# Fitting a nanobody to the helices of FliS

A lone tryptophan sits among the leucines and methionine of a greasy patch on FliS, a bacterial flagellar secretion chaperone. This patch and the polar residues around it were the site for a nanobody, which was altered one candidate at a time. Each candidate was compared with the template, the best design up to that point. All structures and changes in binding came from computation, not experiment.

The target, FliS from Gammaproteobacteria: MGFGYGAGAYQQVRSHGGVESADPHGLITLLMDGALERLVKARAHMLRGEVAAKGETISRCIEIIGGLRDSLDPKVDTAMVERLDSLYEYMSRRLLQANLRDDADILDEVSGLLQQLRDSWVQIAPVARAVGA

The starting nanobody, numbered sequentially along its chain: QVQLQESGGGLVQAGGSLRLSCAAAGRSFSNSDMGWFRQAPGKEREFVGTMLSSSDFTYYADSVKGRFIISRDNAKNTVYLQMNSLKPEDTAVYYCAASRNIFSLFGVPDYWGQGTQVTVSS

The predicted pose of the binder on its target:
Amino acid sequence: MGFGYGAGAYQQVRSHGGVESADPHGLITLLMDGALERLVKARAHMLRGEVAAKGETISRCIEIIGGLRDSLDPKVDTAMVERLDSLYEYMSRRLLQANLRDDADILDEVSGLLQQLRDSWVQIAPVARAVGA
Amino acid sequence: QVQLQESGGGLVQAGGSLRLSCAAAGRSFSNSDMGWFRQAPGKEREFVGTMLSSSDFTYYADSVKGRFIISRDNAKNTVYLQMNSLKPEDTAVYYCAASRNIFSLFGVPDYWGQGTQVTVSS
């Protein structure tokens, strides 16, 4: 059964003041979707020559990627987490280059990588969901 | 489902170069990310490097950084491992691996080739 592998790659996210239990798998998905949305917006700003909006949107995307990196839990699989961290670091470096060079192809590259990550992540069903079938 | 076939192994002197190939067959290659692993005699299989299908991103084990280069030819469904400045410590059976999921690729890949022997003589 391939489901569930890698599901523990990120720390369980718990809201300190929240009464509602957070869905850690869903929270990571929301971060990935938020970064993807900003890449679409950044690309549009870049093509329209909206320099300040482009820079702000790219910076926000880099911050979200930083949040994904900070959420990684190496205790589950240290080698996998190191490789994921390296991929996220690469994305951040490429986004800085995209911003500096006004290079929409780099935005497309990072968007493709993040889409692959998101697709892989949603394939990983929570164990409780699999048992409930 | 994915059939992987390594080639290009052999005997080479220290300081030399060798290029391994891994051809994917039996299904669509475009959705598979590829990695290289190796196993020296008496040792556990170790990660060498990986390349994602959607970008030029590569990630290498520290022991091979700067010496090994992964590339791909999507038209031929083939991934390459260019090995330069080879050392006797690089002697191993080299395995091509693939996964449909980035997490399994970075962890324990789903599909493996049969391996190709690389021997580096001093």

At the outset, the nanobody's CDR3 loop placed Phe103 against the target's Trp121 and its neighbours, and Phe106 against Met80, Arg83, Leu84 and Leu87. CDR2 covered an adjoining stretch that included the target's Tyr90, Glu109 and Leu113. Below, changed residues always belong to the nanobody, and the residues they meet belong to FliS.

## Serine 55 to alanine, phenylalanine 106 to tryptophan

This pair made a much poorer predicted binder. Ser55 in CDR2 had rested on Glu109 and Leu113, while Phe106 had packed around Leu84 and hydrogen-bonded to Arg83 through its backbone. The candidate had no reliable placement on FliS, and the result could not separate the missing hydroxyl from the larger ring.

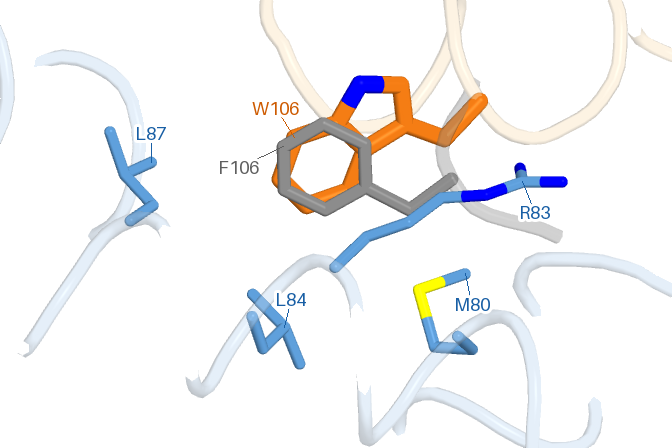
Phenylalanine 106 to tryptophan beside Met80, Arg83, Leu84 and Leu87, with the old side chain gray, the new one orange and the target's residues blue. These views use one predicted model apiece and draw its polar contacts as dashes; a bond that most other predictions lack is treated as absent in the text.

## Serines 55 and 104 to alanine

With both serines changed to alanine, the modelled interface deteriorated. Ala55 kept Leu113 but no longer packed on Glu109, and the nanobody's Leu52 lost its own contact with Leu113. In CDR3, Ala104 only grazed Tyr5, as the serine had. The visible losses were therefore in CDR2, where a hydroxyl may suit the charged Glu109 better than a methyl group does.

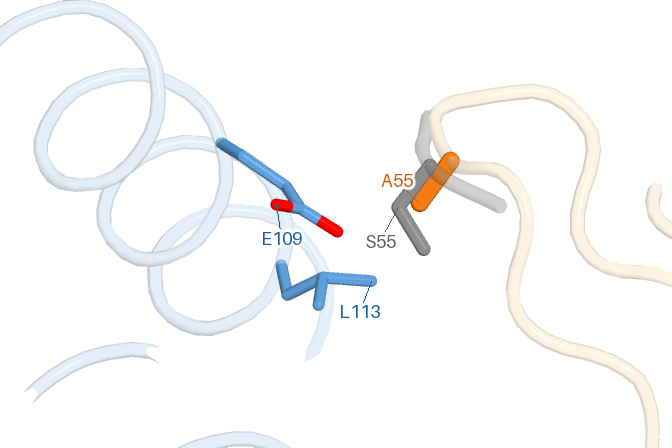
Serine 55 to alanine, with the target's Glu109 and Leu113.

## Serine 104 to asparagine, glycine 107 to aspartate

These two CDR3 changes were far inferior by the score, and left the complex uncertain. Both original residues had only brushed Tyr5, with Gly107 also close to Asp77, Met80 and Arg83. A new carboxylate near Asp77 could have been repelled, or the loop may have needed glycine's flexibility, but neither idea was tested separately.

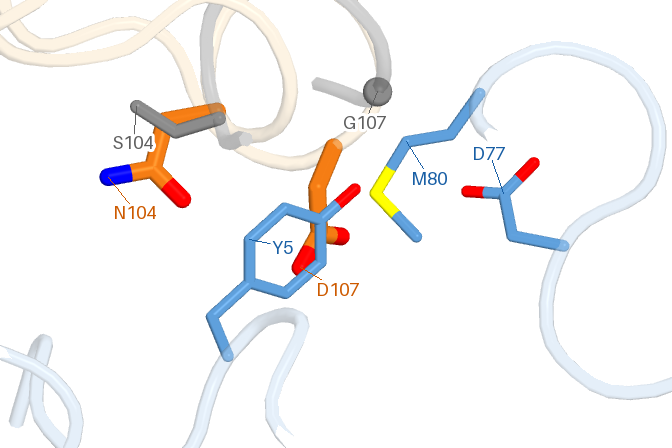
Glycine 107 to aspartate and serine 104 to asparagine, laid onto the earlier pose near Tyr5, Asp77 and Met80.

## Serine 104 to threonine

Threonine alone at position 104 gave a poorer predicted binder with no dependable pose. The serine's faint contact with Tyr5 did not explain this. Threonine branches close to the backbone, so it may have disturbed the loop that positions the phenylalanines on either side.

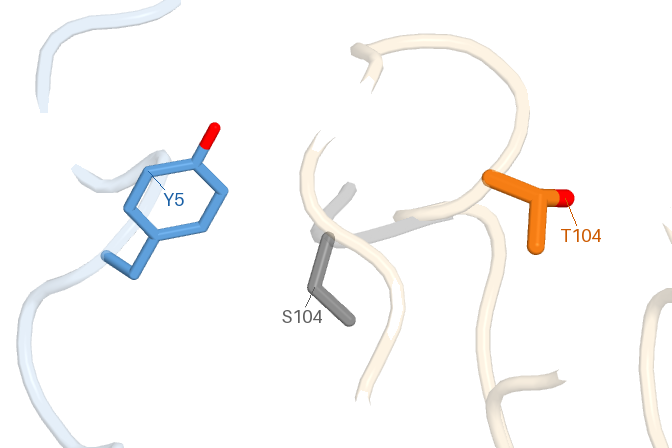
Serine 104 to threonine, laid onto the earlier pose beside Tyr5.

## Serine 55 to alanine, serine 104 to valine

The modelled interface deteriorated sharply with this combination. Ser55's contacts with Glu109 and Leu113 gave way to an unresolved binding position. The double alanine candidate had fared less badly and differed only at position 104, which suggested that branched valine suited this loop less well than alanine.

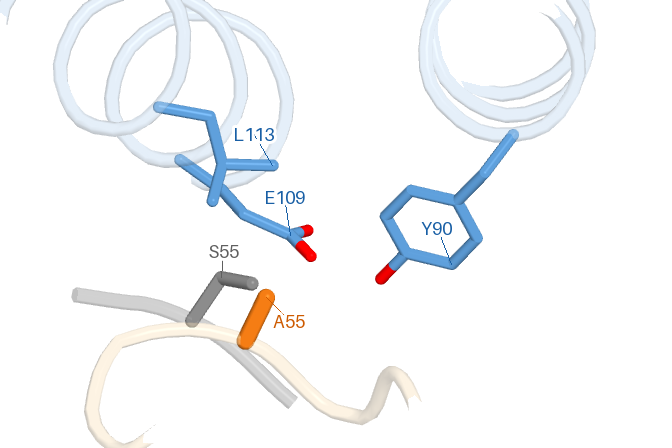
Serine 55 to alanine among the target's Tyr90, Glu109 and Leu113.

## Aspartate 56 to lysine, phenylalanine 103 to serine

Together these produced a far poorer predicted binder that could not be placed with confidence. Asp56 in CDR2 had been at the fringe, near Tyr90 and Glu109. Phe103 had reached Ala9, Tyr10, Met80, Leu84, Ser120, Trp121 and Ile124. Leaving a small polar side chain in that largely hydrophobic pocket was the likelier cause, although the charge reversal may have contributed.

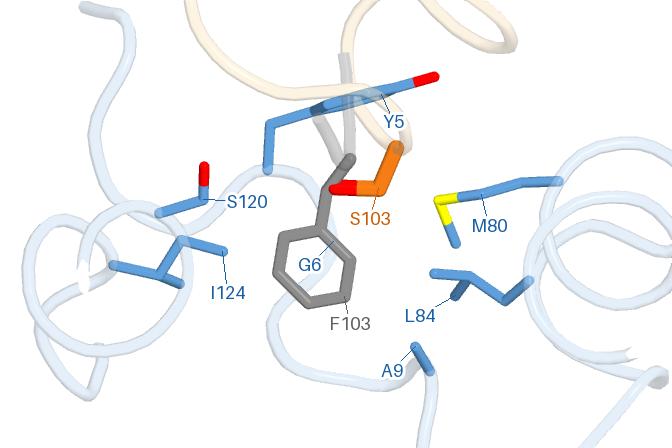
Phenylalanine 103 to serine, laid onto the earlier pose among Tyr5, Gly6, Ala9, Met80, Leu84, Ser120 and Ile124.

## Serine 55 to alanine

On its own, this change was markedly inferior by the score. No trustworthy arrangement replaced the one in which Ser55 lay against Glu109 and Leu113. Removing the hydroxyl was thus enough to do harm, and could have accounted for the first candidate's result without any fault in its tryptophan. Why adding alanine at position 104 had softened the loss was unclear.

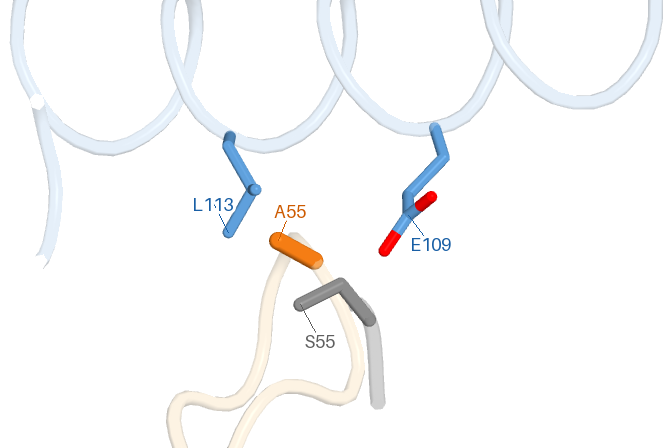
Serine 55 to alanine, laid onto the earlier pose next to Glu109 and Leu113.

## Phenylalanine 106 to isoleucine

Isoleucine here made the nanobody a much poorer predicted binder, and its position on FliS became doubtful. The phenyl ring had spanned Met80, Arg83, Leu84 and Leu87. Isoleucine is also hydrophobic, but shorter and branched, so this surface seemed to need the breadth of a flat ring.

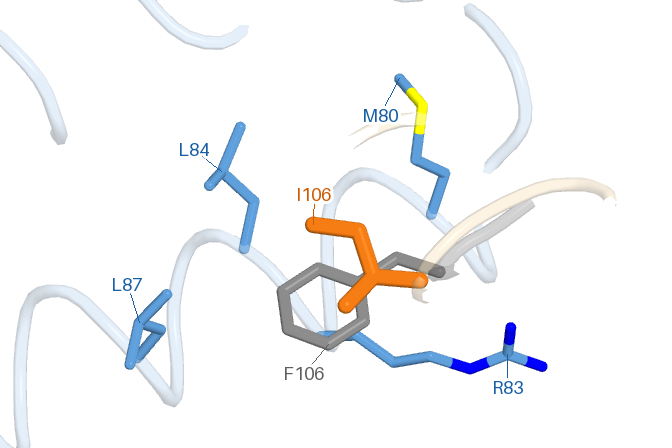
Phenylalanine 106 to isoleucine, with Met80, Arg83, Leu84 and Leu87.

## Phenylalanine 103 to leucine

The modelled interface deteriorated with leucine at position 103, and no convincing pose emerged. Leucine kept the oily character of the original but probably could not reach across the pocket from Met80 and Leu84 to Trp121 and Ile124.

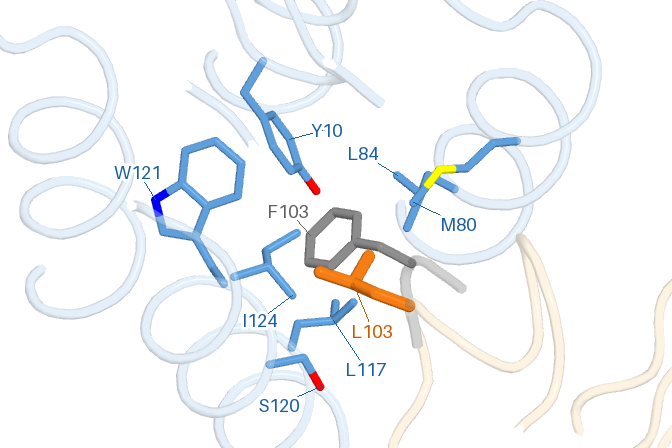
Phenylalanine 103 to leucine among Tyr10, Met80, Leu84, Leu117, Ser120, Trp121 and Ile124.

## Serine 54 to glycine, tyrosine 59 to leucine

This CDR2 pair was a better predicted binder and became the template. Gly54 gave up the serine's hydrogen bond to Gln116 and only skimmed Glu109, while Leu59 kept the tyrosine's packing on Arg83 but not on Ser86. Elsewhere, the nanobody's Asp33 lost its bond to Gln116, and its Phe103 drew away from Ala9.

In exchange, the backbone of Ser53 bonded to Gln116, and that of Asp56 to Glu109. Glycine may have let CDR2 settle differently, though the credit could not be divided between the two changes.

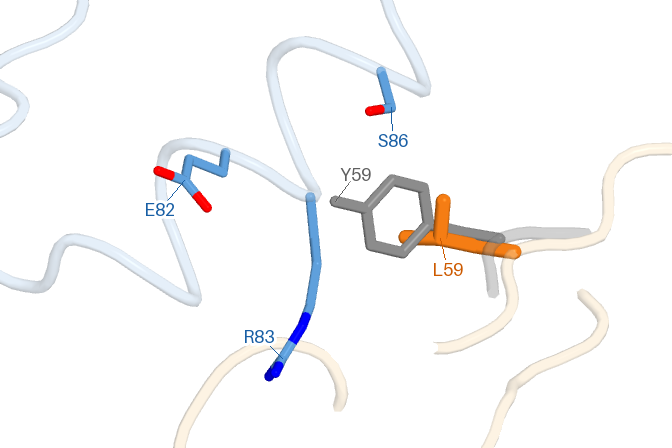
Tyrosine 59 to leucine beside the target's Glu82, Arg83 and Ser86.

## Glycine 54 to arginine

Arginine at position 54 left the candidate about level by the score, so the template kept glycine. The long side chain made only glancing contact with Glu109, Gly112 and Gln116, and formed no salt bridge. Gln116 traded the nanobody's Ser53 backbone for Asp33 as a partner, perhaps an even exchange. Glycine was evidently not essential here.

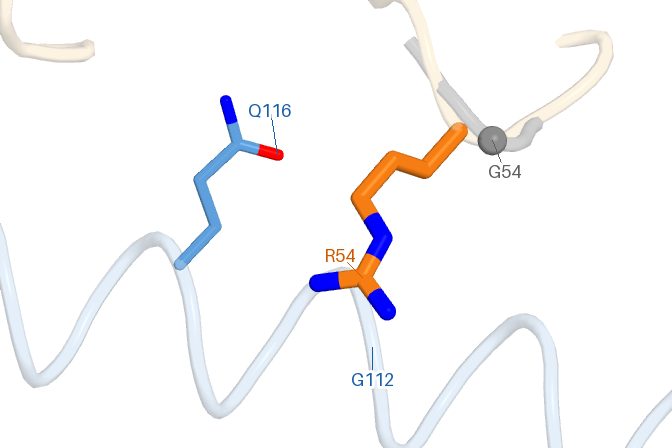
Glycine 54 to arginine near Gly112 and Gln116.

## Aspartate 33 to asparagine

The modelled interface improved with this CDR1 change, which was carried forward. In the template, Asp33 had hardly reached Gln116, whereas Asn33 hydrogen-bonded to it. An amide can both donate and accept hydrogen bonds and costs less to bury than a charge, which plausibly suited a glutamine partner. The nanobody's Leu59 also gained packing on Ser86 and its Ile102 on Leu87, while Asn101 bonded to the backbone of Ser120.

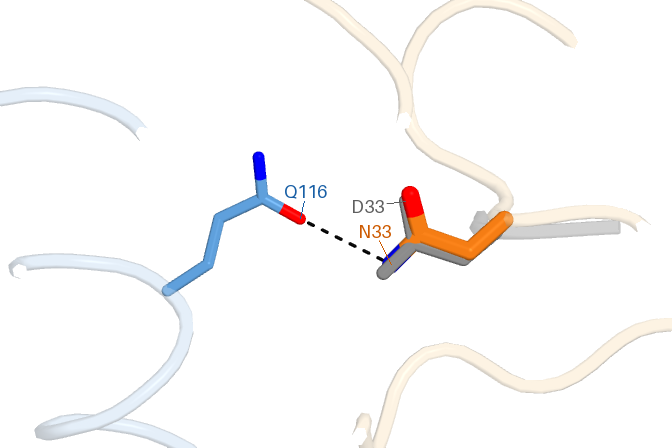
Aspartate 33 to asparagine beside the target's Gln116.

## Serine 104 to threonine, glycine 107 to tyrosine

This candidate was inferior to the new template by the score. Tyr107 packed on Tyr5, which glycine had only brushed, and Thr104 had no lasting contact with FliS. The nanobody's Ser53 gained a bond to Gln116, but Phe103 lost packing near the target's N-terminus, including Tyr10, and Leu59 left Ser86. Threonine had already done harm alone on the starting design, so the tyrosine could not be judged separately.

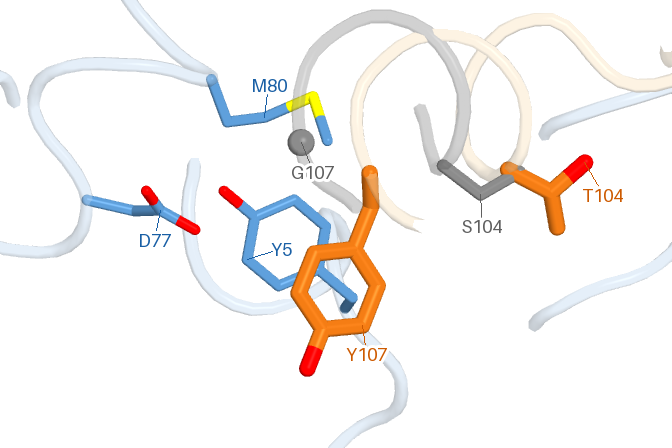
Glycine 107 to tyrosine and serine 104 to threonine, with Tyr5, Asp77 and Met80.

## Serine 55 to tyrosine, serine 104 to glycine

A far poorer predicted binder came from these changes. Tyr55 extended the serine's packing on Glu109 and Leu113 to Gly112, and Gly104 stayed marginally in touch with Tyr5. However, Asp56 lost its backbone bond to Glu109, and Ile102 came off Leu87. The bulky ring may have displaced CDR2, or glycine may have loosened CDR3.

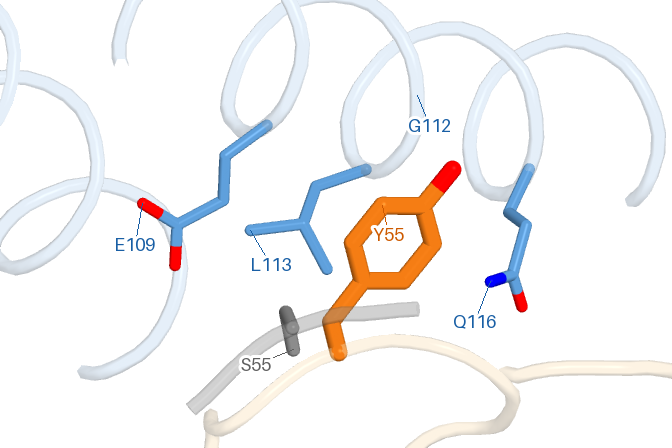
Serine 55 to tyrosine against Glu109, Gly112, Leu113 and Gln116.

## Phenylalanine 106 to alanine

Cutting position 106 back to alanine caused a steep deterioration in the modelled interface, with no credible placement left. A methyl group could hardly cover Met80, Arg83, Leu84 and Leu87 as the ring had. Like isoleucine, it pointed to a need for a large, flat side chain.

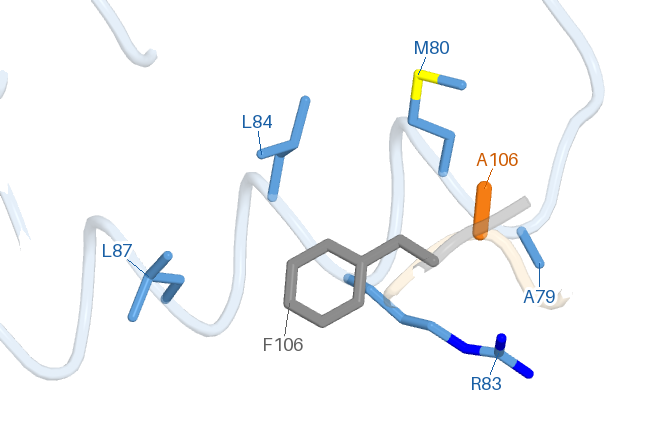
Phenylalanine 106 to alanine, with Ala79, Met80, Arg83, Leu84 and Leu87.

## Leucine 52 and phenylalanine 57 to tyrosine

Two tyrosines in CDR2 were greatly inferior by the score. Tyr52 packed on Leu87 and Leu113, as leucine had. Tyr57 stayed on Leu87 and Tyr90 and swapped packing on Ser86 for a hydrogen bond to its backbone. Meanwhile the nanobody's Asp56 lost Glu109, Leu59 lost Ser86 and Ile102 lost Leu87. The extra bulk and polarity may have unsettled a snug hydrophobic fit, despite the new bond.

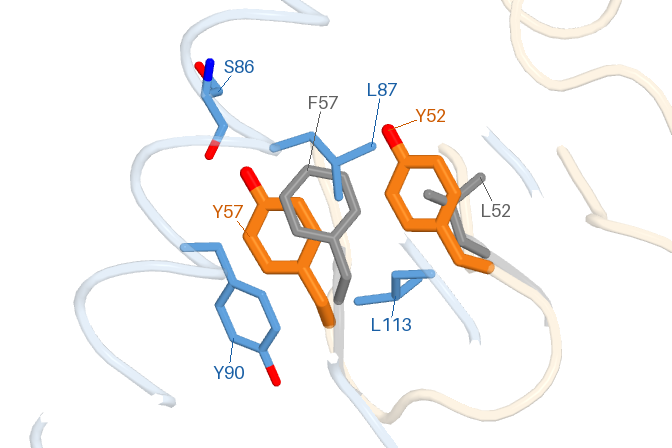
Leucine 52 and phenylalanine 57 to tyrosine, with Ser86, Leu87, Tyr90 and Leu113.

## Arginine 100 to lysine, phenylalanine 106 to tryptophan

These CDR3 changes gave a better predicted binder, which replaced the template. Lys100 remained peripheral, lightly touching Gln116 as well as the Ser120 that arginine had grazed. Trp106 kept the packing on Met80, Arg83, Leu84 and Leu87 and the backbone bond to Arg83. In CDR2, Ser53 gained a bond to Gln116 and Ser55 one to Tyr90, although the Asp56 bond to Glu109 disappeared, as did the packing of Leu59 on Ser86 and Ile102 on Leu87.

The broader indole may have covered the patch more fully, but lysine's share was unknown. Unlike the first candidate, this one introduced tryptophan with Ser55 intact, and on a different template.

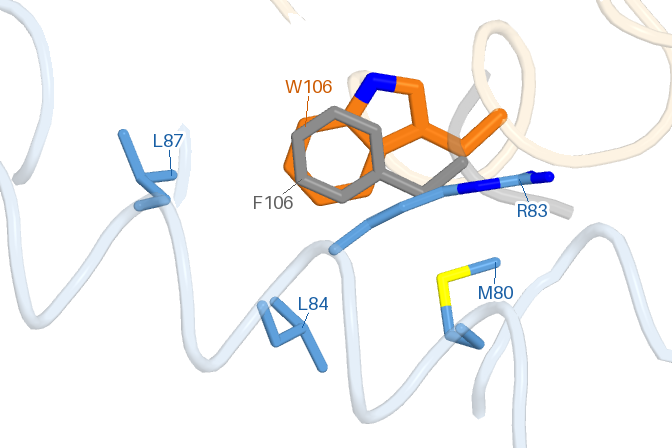
Phenylalanine 106 to tryptophan against Met80, Arg83, Leu84 and Leu87.

## What FliS wants from a binder

That last candidate was the best overall, a far better predicted binder than the start, with a confidently modelled interface. It carried Asn33, Gly54, Leu59, Lys100 and Trp106.

Its sequence: QVQLQESGGGLVQAGGSLRLSCAAAGRSFSNSNMGWFRQAPGKEREFVGTMLSGSDFTLYADSVKGRFIISRDNAKNTVYLQMNSLKPEDTAVYYCAASKNIFSLWGVPDYWGQGTQVTVSS

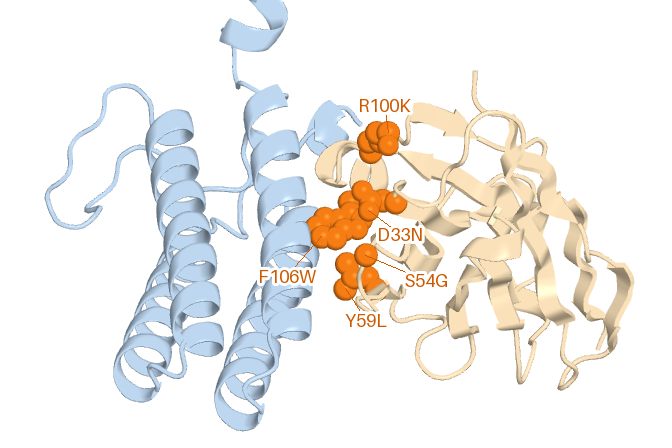
The final complex, with FliS pale blue, the nanobody pale orange and the side chains that differ from the start as orange spheres.

The predictions favored two aromatic anchors in the nanobody's CDR3: phenylalanine at 103, in the pocket by the target's Trp121, and tryptophan or phenylalanine at 106, over Met80, Arg83, Leu84 and Leu87. Smaller side chains fared worse at both, even hydrophobic ones. The nanobody's Leu52, Phe57 and Ile102 extended this packing, and its Phe47 and Leu59 lay against Arg83.

Around that core, the predictions favored small, neutral hydrogen-bonding groups. The nanobody's Asn33 and Ser53 engaged Gln116, its Ser55 bonded to Tyr90 and Glu109, and its Asn101 to Ser120 and Gln123. Position 54 accepted either glycine or arginine.

They argued against replacing Ser55 with alanine or Ser104 with a branched residue, and against paired tyrosines at 52 and 57. Tyrosine at 55 and replacements for Gly107 also appeared only in poorer predicted binders, though always alongside another change. A new contact was no guarantee of improvement when others nearby were lost.